The binder covers a patch of LolA, an alphaproteobacterial outer membrane lipoprotein carrier protein, where strands and short helices meet surrounding loops. Aromatic and aliphatic side chains lie there among polar and charged ones.

LolA sequence: MKKPKIYQSSIWIYFLIVFSVVLNYQIPTAYSQVNEIQVKISNFFKLLKSMEADFIQVGPSGNVSNGKIYLDLPGKLRIDYEKPNNILITCKGFWLTVQNRNLKTTNNIPLGSSPFSILIKKKLNFDNKSLRTDINNISGVISLKITSPENNEAEGLILEFSEKPFSLKKWIIKDTLGEITTVFIHKAKYNNKLSHLLFFPDNFPEQNNSN

Starting antibody Fv: VH: QVQLTESGPGLVAPSQSLSITCTVSGFSLSDAYMHWVRQPPGKGLEWLVVIDTDDEKQYNSALKSRLSISKDNSKSQVFLKMNSLQTDDTAMYYCARSVTMRYWGQGTTLTVSS VL: DIELTQSPATLSVTPGDSVSLSCRASQSVLHFLHWYQQKSHESPRLLIKYATKSLSGIPSRFSGSGSGTDFTLSINSVETEDFGMYFCQQMPNSQITFGGGTKLEIK

Predicted structure:
Amino acid sequence: MKKPKIYQSSIWIYFLIVFSVVLNYQIPTAYSQVNEIQVKISNFFKLLKSMEADFIQVGPSGNVSNGKIYLDLPGKLRIDYEKPNNILITCKGFWLTVQNRNLKTTNNIPLGSSPFSILIKKKLNFDNKSLRTDINNISGVISLKITSPENNEAEGLILEFSEKPFSLKKWIIKDTLGEITTVFIHKAKYNNKLSHLLFFPDNFPEQNNSN
Amino acid sequence: QVQLTESGPGLVAPSQSLSITCTVSGFSLSDAYMHWVRQPPGKGLEWLVVIDTDDEKQYNSALKSRLSISKDNSKSQVFLKMNSLQTDDTAMYYCARSVTMRYWGQGTTLTVSS
Amino acid sequence: DIELTQSPATLSVTPGDSVSLSCRASQSVLHFLHWYQQKSHESPRLLIKYATKSLSGIPSRFSGSGSGTDFTLSINSVETEDFGMYFCQQMPNSQITFGGGTKLEIK
Repeated sequence: MKKPKIYQSSIWIYFLIVFSVVLNYQIPTAYSQVNEIQVKISNFFKLLKSMEADFIQVGPSGNVSNGKIYLDLPGKLRIDYEKPNNILITCKGFWLTVQNRNLKTTNNIPLGSSPFSILIKKKLNFDNKSLRTDINNISGVISLKITSPENNEAEGLILEFSEKPFSLKKWIIKDTLGEITTVFIHKAKYNNKLSHLLFFPDNFPEQNNSN
Repeated sequence: QVQLTESGPGLVAPSQSLSITCTVSGFSLSDAYMHWVRQPPGKGLEWLVVIDTDDEKQYNSALKSRLSISKDNSKSQVFLKMNSLQTDDTAMYYCARSVTMRYWGQGTTLTVSS
Repeated sequence: DIELTQSPATLSVTPGDSVSLSCRASQSVLHFLHWYQQKSHESPRLLIKYATKSLSGIPSRFSGSGSGTDFTLSINSVETEDFGMYFCQQMPNSQITFGGGTKLEIK
């Protein structure tokens, strides 16, 4: 079975610091259960058109940040950190724009350098050969590891779902520096229409890189 | 094994257009980031353009009005077109794969001369 | 645009010497700085990605450090095969740019 793989690099200094499992325990019954879980995960992504949620982030040093995250598939992302962090991350196309609103700085990096590229690309589905996935279910916690073959580094995104009810609960990000950030998702709302204006970066007249 | 090979006309006159082809093997072009980079003789590297897995493109802003990138996934080919050639467009032209440009072709030389 | 200034332009050394090559960005590029080696008549070769991450198959004598605006490529105990051009490259300005290069040559 072909496994898609996602590499990321980041900018994860701003984002993730922000800064940024067996022998086959399957018997035939276990194989059936894995197929059921794979179907649930596949359906989750197939039906996912948008998401709006609160998040709490724990960085590698234990620093806690919070804010709001918006996805509008395909290709649109907003991660809006509250003060004091005050970082804004937006994506609408090729570039992931990272803005420090305290310093009024803007950096644009390729989306493909980010583990989030898997979640927001036009070709997201488990039939896509460009993704590697590993699924584990331990005590009702479903762990989905996603990596891209485009990046030879095995950095990735781990999504955790509860099994009953089936629900996305957190994601774990390993950045290009090997550091781990954990993000807990709260109050998620799915598939509502979102304003396209959410996905524009802030305008900083004095620090604007209008180039 | 990943392989990239550039091919082009070698010599063209000023004001004409360039078309250079990068033929790839060992990977699916639809799964790859592809760049064009050039190097004038004895000088440094200049990035020209990238096309991503979703066919989104970003061009070197100084050259954007003259550049075009496209690809044909079924032929495993990426194309660079450049209009209104001038003598300072003389360079070695490379294609490169990956977000970080891990894989490079051997390059093809373009000379723009009357 | 972000300019990358590499220094020195030329570095003449004897095999066995340890050297440091500098790359300075005109504004922060975070850790999105990559190092390439280019030997005479060859294509560039990626050595270090994301400031500090060596590629598989790169000799351990090469290492990268720095973040923000100041970056260093270090070569411990230069070997004869290491002579050539070294370029830095940045990503976080929507315009990918290379530095002017440092030539590492035999003294």

All structures and outcomes here are computer predictions, and none was measured in a laboratory. Numbering is sequential along each chain. Binder residues and mutations carry VH or VL, and residues without that prefix belong to LolA. Each trial builds on the running best and is compared with it.

Is the VH S98T + VL P92L variant a stronger binder? Yes, it is predicted to be much stronger, and it becomes the running best. In CDR-H3, threonine settles against E150, which serine only grazed. In CDR-L3, leucine keeps proline's contact with I109, while neighbouring VL N93 gains a hydrogen bond to the N108 backbone. Closer packing and a freer loop may both help, but their shares cannot be separated.

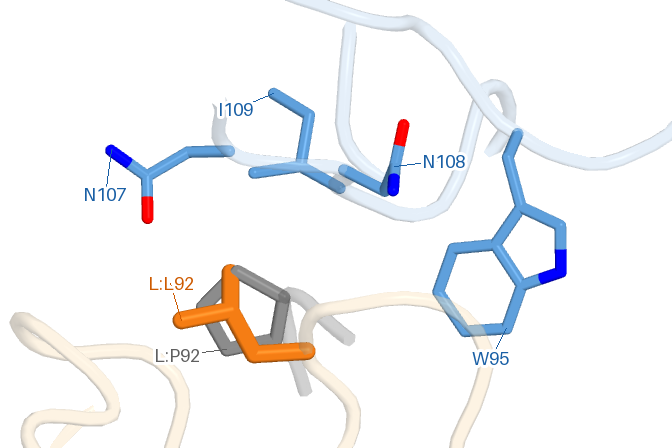
VL P92L near W95, N107, N108 and I109, with the old side chain gray, the new one orange and target residues blue. These views use one predicted model apiece and draw its polar contacts as dashes; only those that persist from model to model count as bonds in the text.

In what direction, if any, would VH Y33G + D54K + V99I move binding? Sharply downward, by prediction. VH Y33 lay against F94 and hydrogen-bonded to the G112 backbone, VH D54 formed a salt bridge with K121, and VH V99 touched G112. The variant cannot be placed reliably, so losing the ring and reversing the charge are only plausible causes.

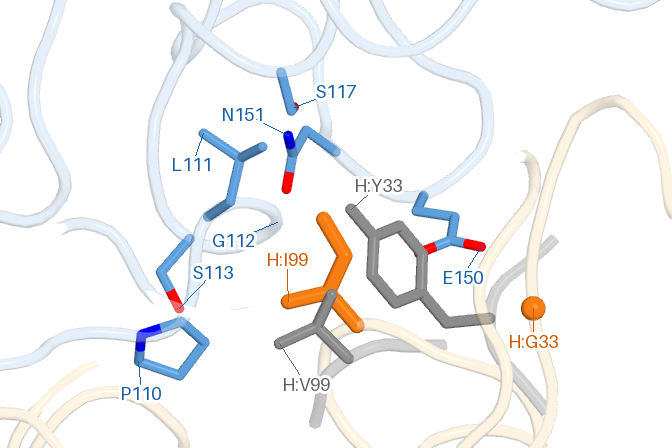
VH V99I and Y33G laid onto the earlier pose, near P110, G112, S113 and E150.

Could you say whether VH E56Y + VL S94I is a favourable change? No, it is computed to be unfavourable. Tyrosine touches G93 as glutamate did, and isoleucine keeps W95 while reaching N108. Elsewhere, VH Q58 leaves F94 and VL L30 leaves N107, suggesting that the added bulk unsettles other contacts.

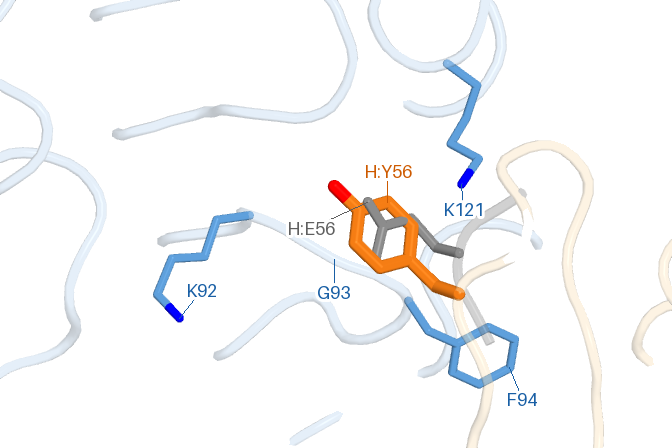
VH E56Y beside G93, F94 and K121.

Does VH Y33Q + VL F32Y + VL Y50R make a stronger binder? No, the prediction is a far weaker one. Besides VH Y33, this alters the VL F32 ring against I109 and P110, and removes VL Y50, which hydrogen-bonded to S113 and touched T176. No dependable pose emerges to show which change matters most.

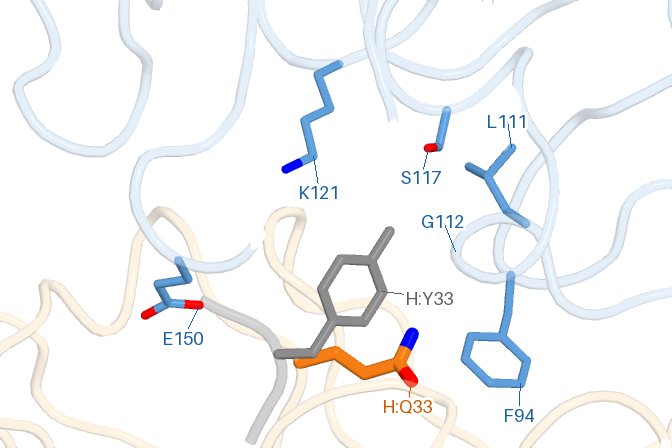
VH Y33Q near F94, G112 and E150.

Which way, if any, would VH D31G + VH T98D + VL Y50L shift binding? Steeply down, in the model. Glycine gives up aspartate's hydrogen bond to S130, and leucine only brushes S113 and T176. The new VH D98 puts negative charge beside E150, where repulsion is likely. Any of these could contribute.

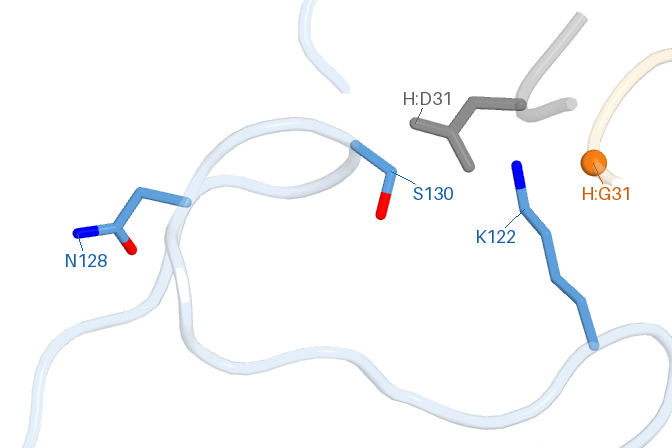
VH D31G near K122, N128 and S130.

Is VH A32S + R97P favourable for binding? No, it is predicted to be strongly unfavourable. VH R97 formed a salt bridge with E150, which VH A32 lightly touched. Neither replacement holds a steady target contact, although VL S94 gains a hydrogen bond to W95. The lost charge pair is the likeliest explanation, and proline may also distort CDR-H3.

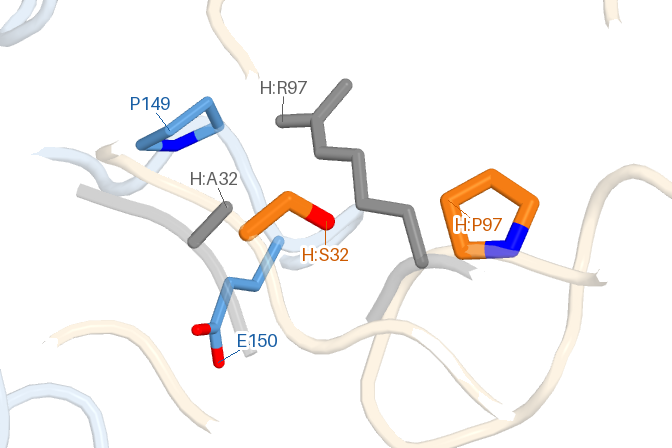
VH R97P and A32S near P149 and E150.

Would the VH S30T + VL Y50N + VL S94T variant bind more strongly? No, it is expected to be weaker. VH position 30 has no lasting contact either way. VL T94 touches W95 and N108, while VH Q58 slips off F94. The shorter VL N50 loses tyrosine's hold on S113 and T176, which may be the main cost.

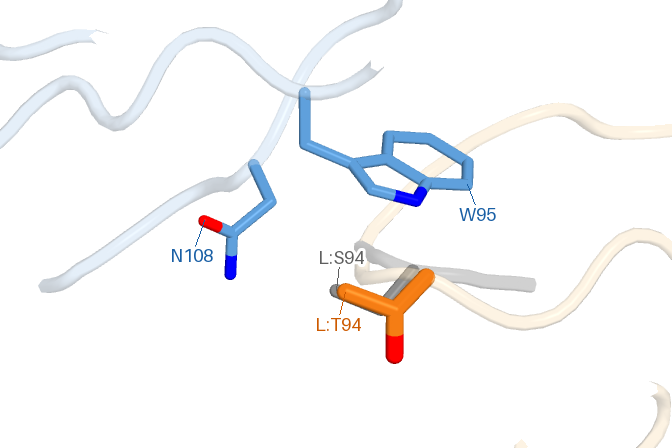
VL S94T beside W95 and N108.

Where, if anywhere, would VH T98I move binding? Far downward, the model predicts. Isoleucine still rests against E150, but VL L30 loses N107. The contacts hardly explain so large a drop. Perhaps a small hydroxyl-bearing side chain suits this acidic neighbour better than a larger, wholly nonpolar one.

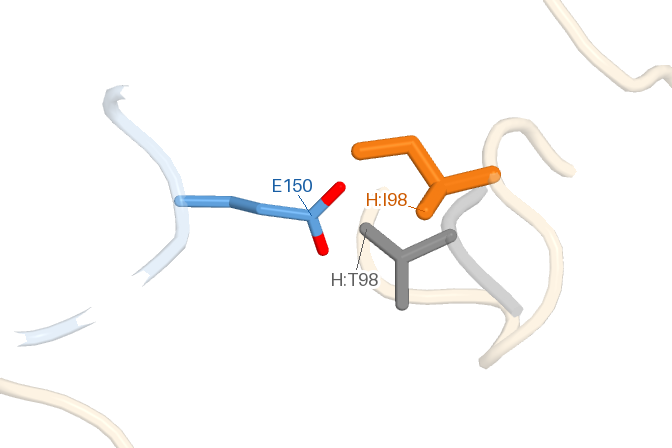
VH T98I beside E150.

Would you call VL S94N a favourable change? Yes, it is predicted to be favourable, and it joins the running best. Asparagine preserves serine's contact with W95 and adds a hydrogen bond to N108. This lone mutation suggests that an amide has the right reach and polarity here. Isoleucine and threonine, tried alongside other mutations, touched N108 without that bond.

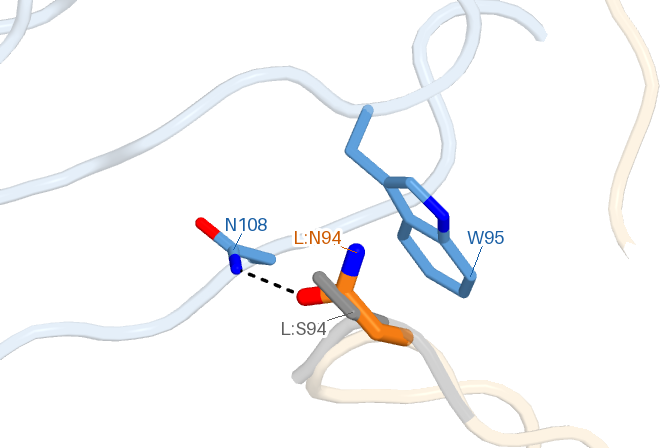
VL S94N beside W95 and N108.

Is the VH E56N + VH V99L + VL K53R variant a stronger binder? Yes, it is modelled as stronger, and all three mutations are carried forward. VH N56 touches F94 as well as G93. VH L99 extends beyond valine's G112 contact to F94, P110 and S113, and VL R53 hydrogen-bonds to the T176 backbone, where lysine only skimmed the surface. VL I96 also reaches F94. Together these seem to outweigh losing the salt bridge from VH D54 to K121, along with the packing of VH Y33 on G112 and VH Q58 on F94.

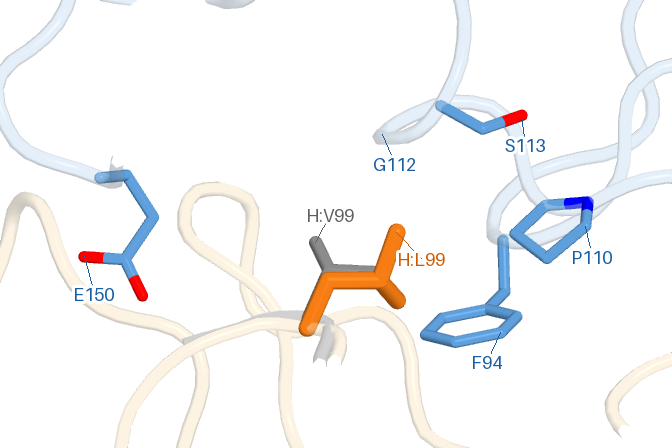
VH V99L among F94, P110, G112 and S113.

In what direction, if any, would VH D52G + N56R move binding? In neither: predicted binding stays about level, and the running best stands. Glycine abandons F94, while arginine hydrogen-bonds to the G93 backbone and reaches L111. VH Y33 and VH Q58 recover their lost packing, but VL K49 loses its salt bridge with E153. Gains and losses appear to cancel.

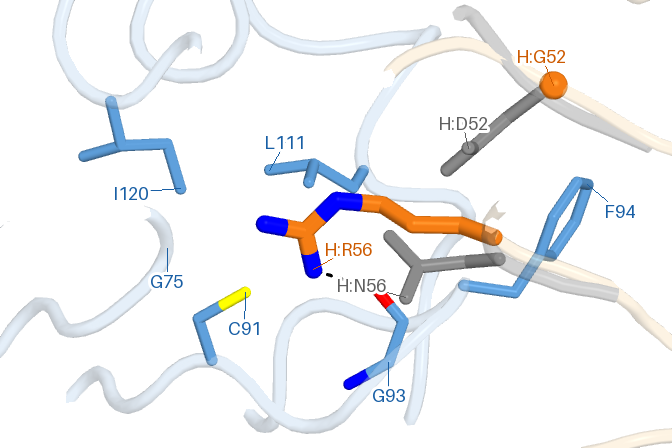
VH N56R and D52G near G93, F94 and L111, with the old binder laid onto the new pose.

Could you say whether VH D52E + VL L30H + VL F32V favours binding? No, it is computed to be very unfavourable. The original residues met F94, N107, and I109 with P110, respectively. With no trustworthy pose, the cause is uncertain, though valine would probably cover less of that nonpolar stretch than phenylalanine.

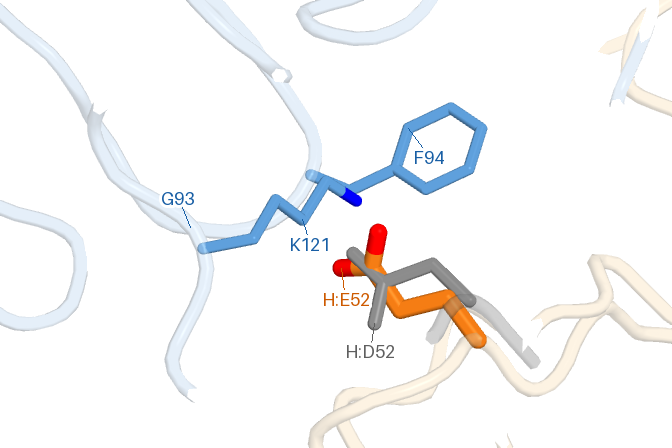
VH D52E laid onto the earlier pose, near G93, F94 and K121.

Does VL H31N + R53Q give a stronger binder? No, it is predicted to bind about as well, and it is not kept. Both positions lose their hydrogen bonds to T176 and any steady target contact. VL Y50 also leaves T176, and VH D54 leaves K121. The contacts do not explain the unchanged outcome, but it suggests that these bonds are dispensable.

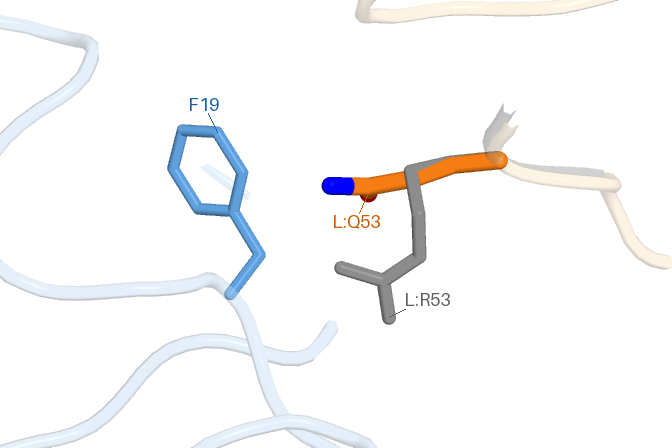
VL R53Q with F19, the old binder laid onto the new pose.

Which way, if any, would VH S30E + VL R53L + VL N93W take binding? Downward, by prediction, so the running best stays. VH position 30 remains out of steady contact, and leucine touches T176 without arginine's bond. Tryptophan keeps the backbone pairing with N108 but loses asparagine's other hydrogen bonds to N107 and N108, a plausible cost. The bond from the VH Y33 backbone to E150 and the salt bridge from VL K49 to E153 also disappear.

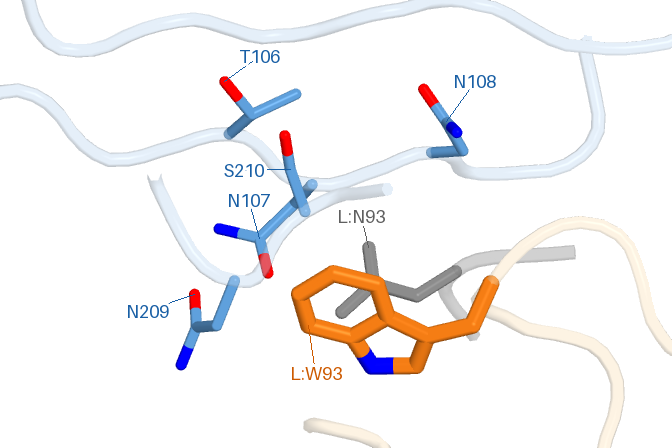
VL N93W beside T106, N107 and N108.

The best design comes from trial 10 and carries VH E56N + S98T + V99L with VL K53R + P92L + S94N. It is predicted to bind far better than the start, with a confidently modelled interface.

Final sequence: VH: QVQLTESGPGLVAPSQSLSITCTVSGFSLSDAYMHWVRQPPGKGLEWLVVIDTDDNKQYNSALKSRLSISKDNSKSQVFLKMNSLQTDDTAMYYCARTLTMRYWGQGTTLTVSS VL: DIELTQSPATLSVTPGDSVSLSCRASQSVLHFLHWYQQKSHESPRLLIKYATRSLSGIPSRFSGSGSGTDFTLSINSVETEDFGMYFCQQMLNNQITFGGGTKLEIK

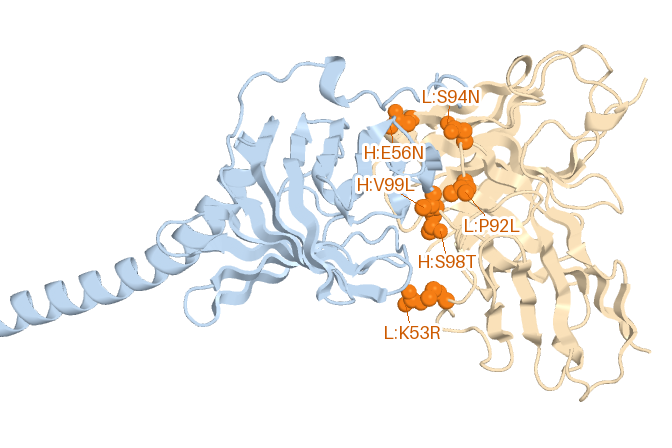
The final complex, with LolA pale blue, the binder pale orange and side chains that differ from the start as orange spheres.

The predictions favor covering F94 and the stretch from I109 to S113 with aromatic and aliphatic side chains: VH Y33 and VL F32 and VL Y50, together with leucines at VH 99 and VL 92. Along N107 and N108 they favor hydrogen-bonding amides at VL 93 and VL 94. Beside E150, they favor arginine at VH 97 and a small, neutral, polar threonine at VH 98. VH 52, VH 56, VL 31 and VL 53 appear more tolerant.

The clearest thing to avoid is isoleucine at VH 98. On the less direct evidence of combined mutations, the predictions also disfavor negative charge beside E150, removing its salt bridge, replacing the interface's aromatic rings, and putting bulky nonpolar side chains at VL 93 or VL 94.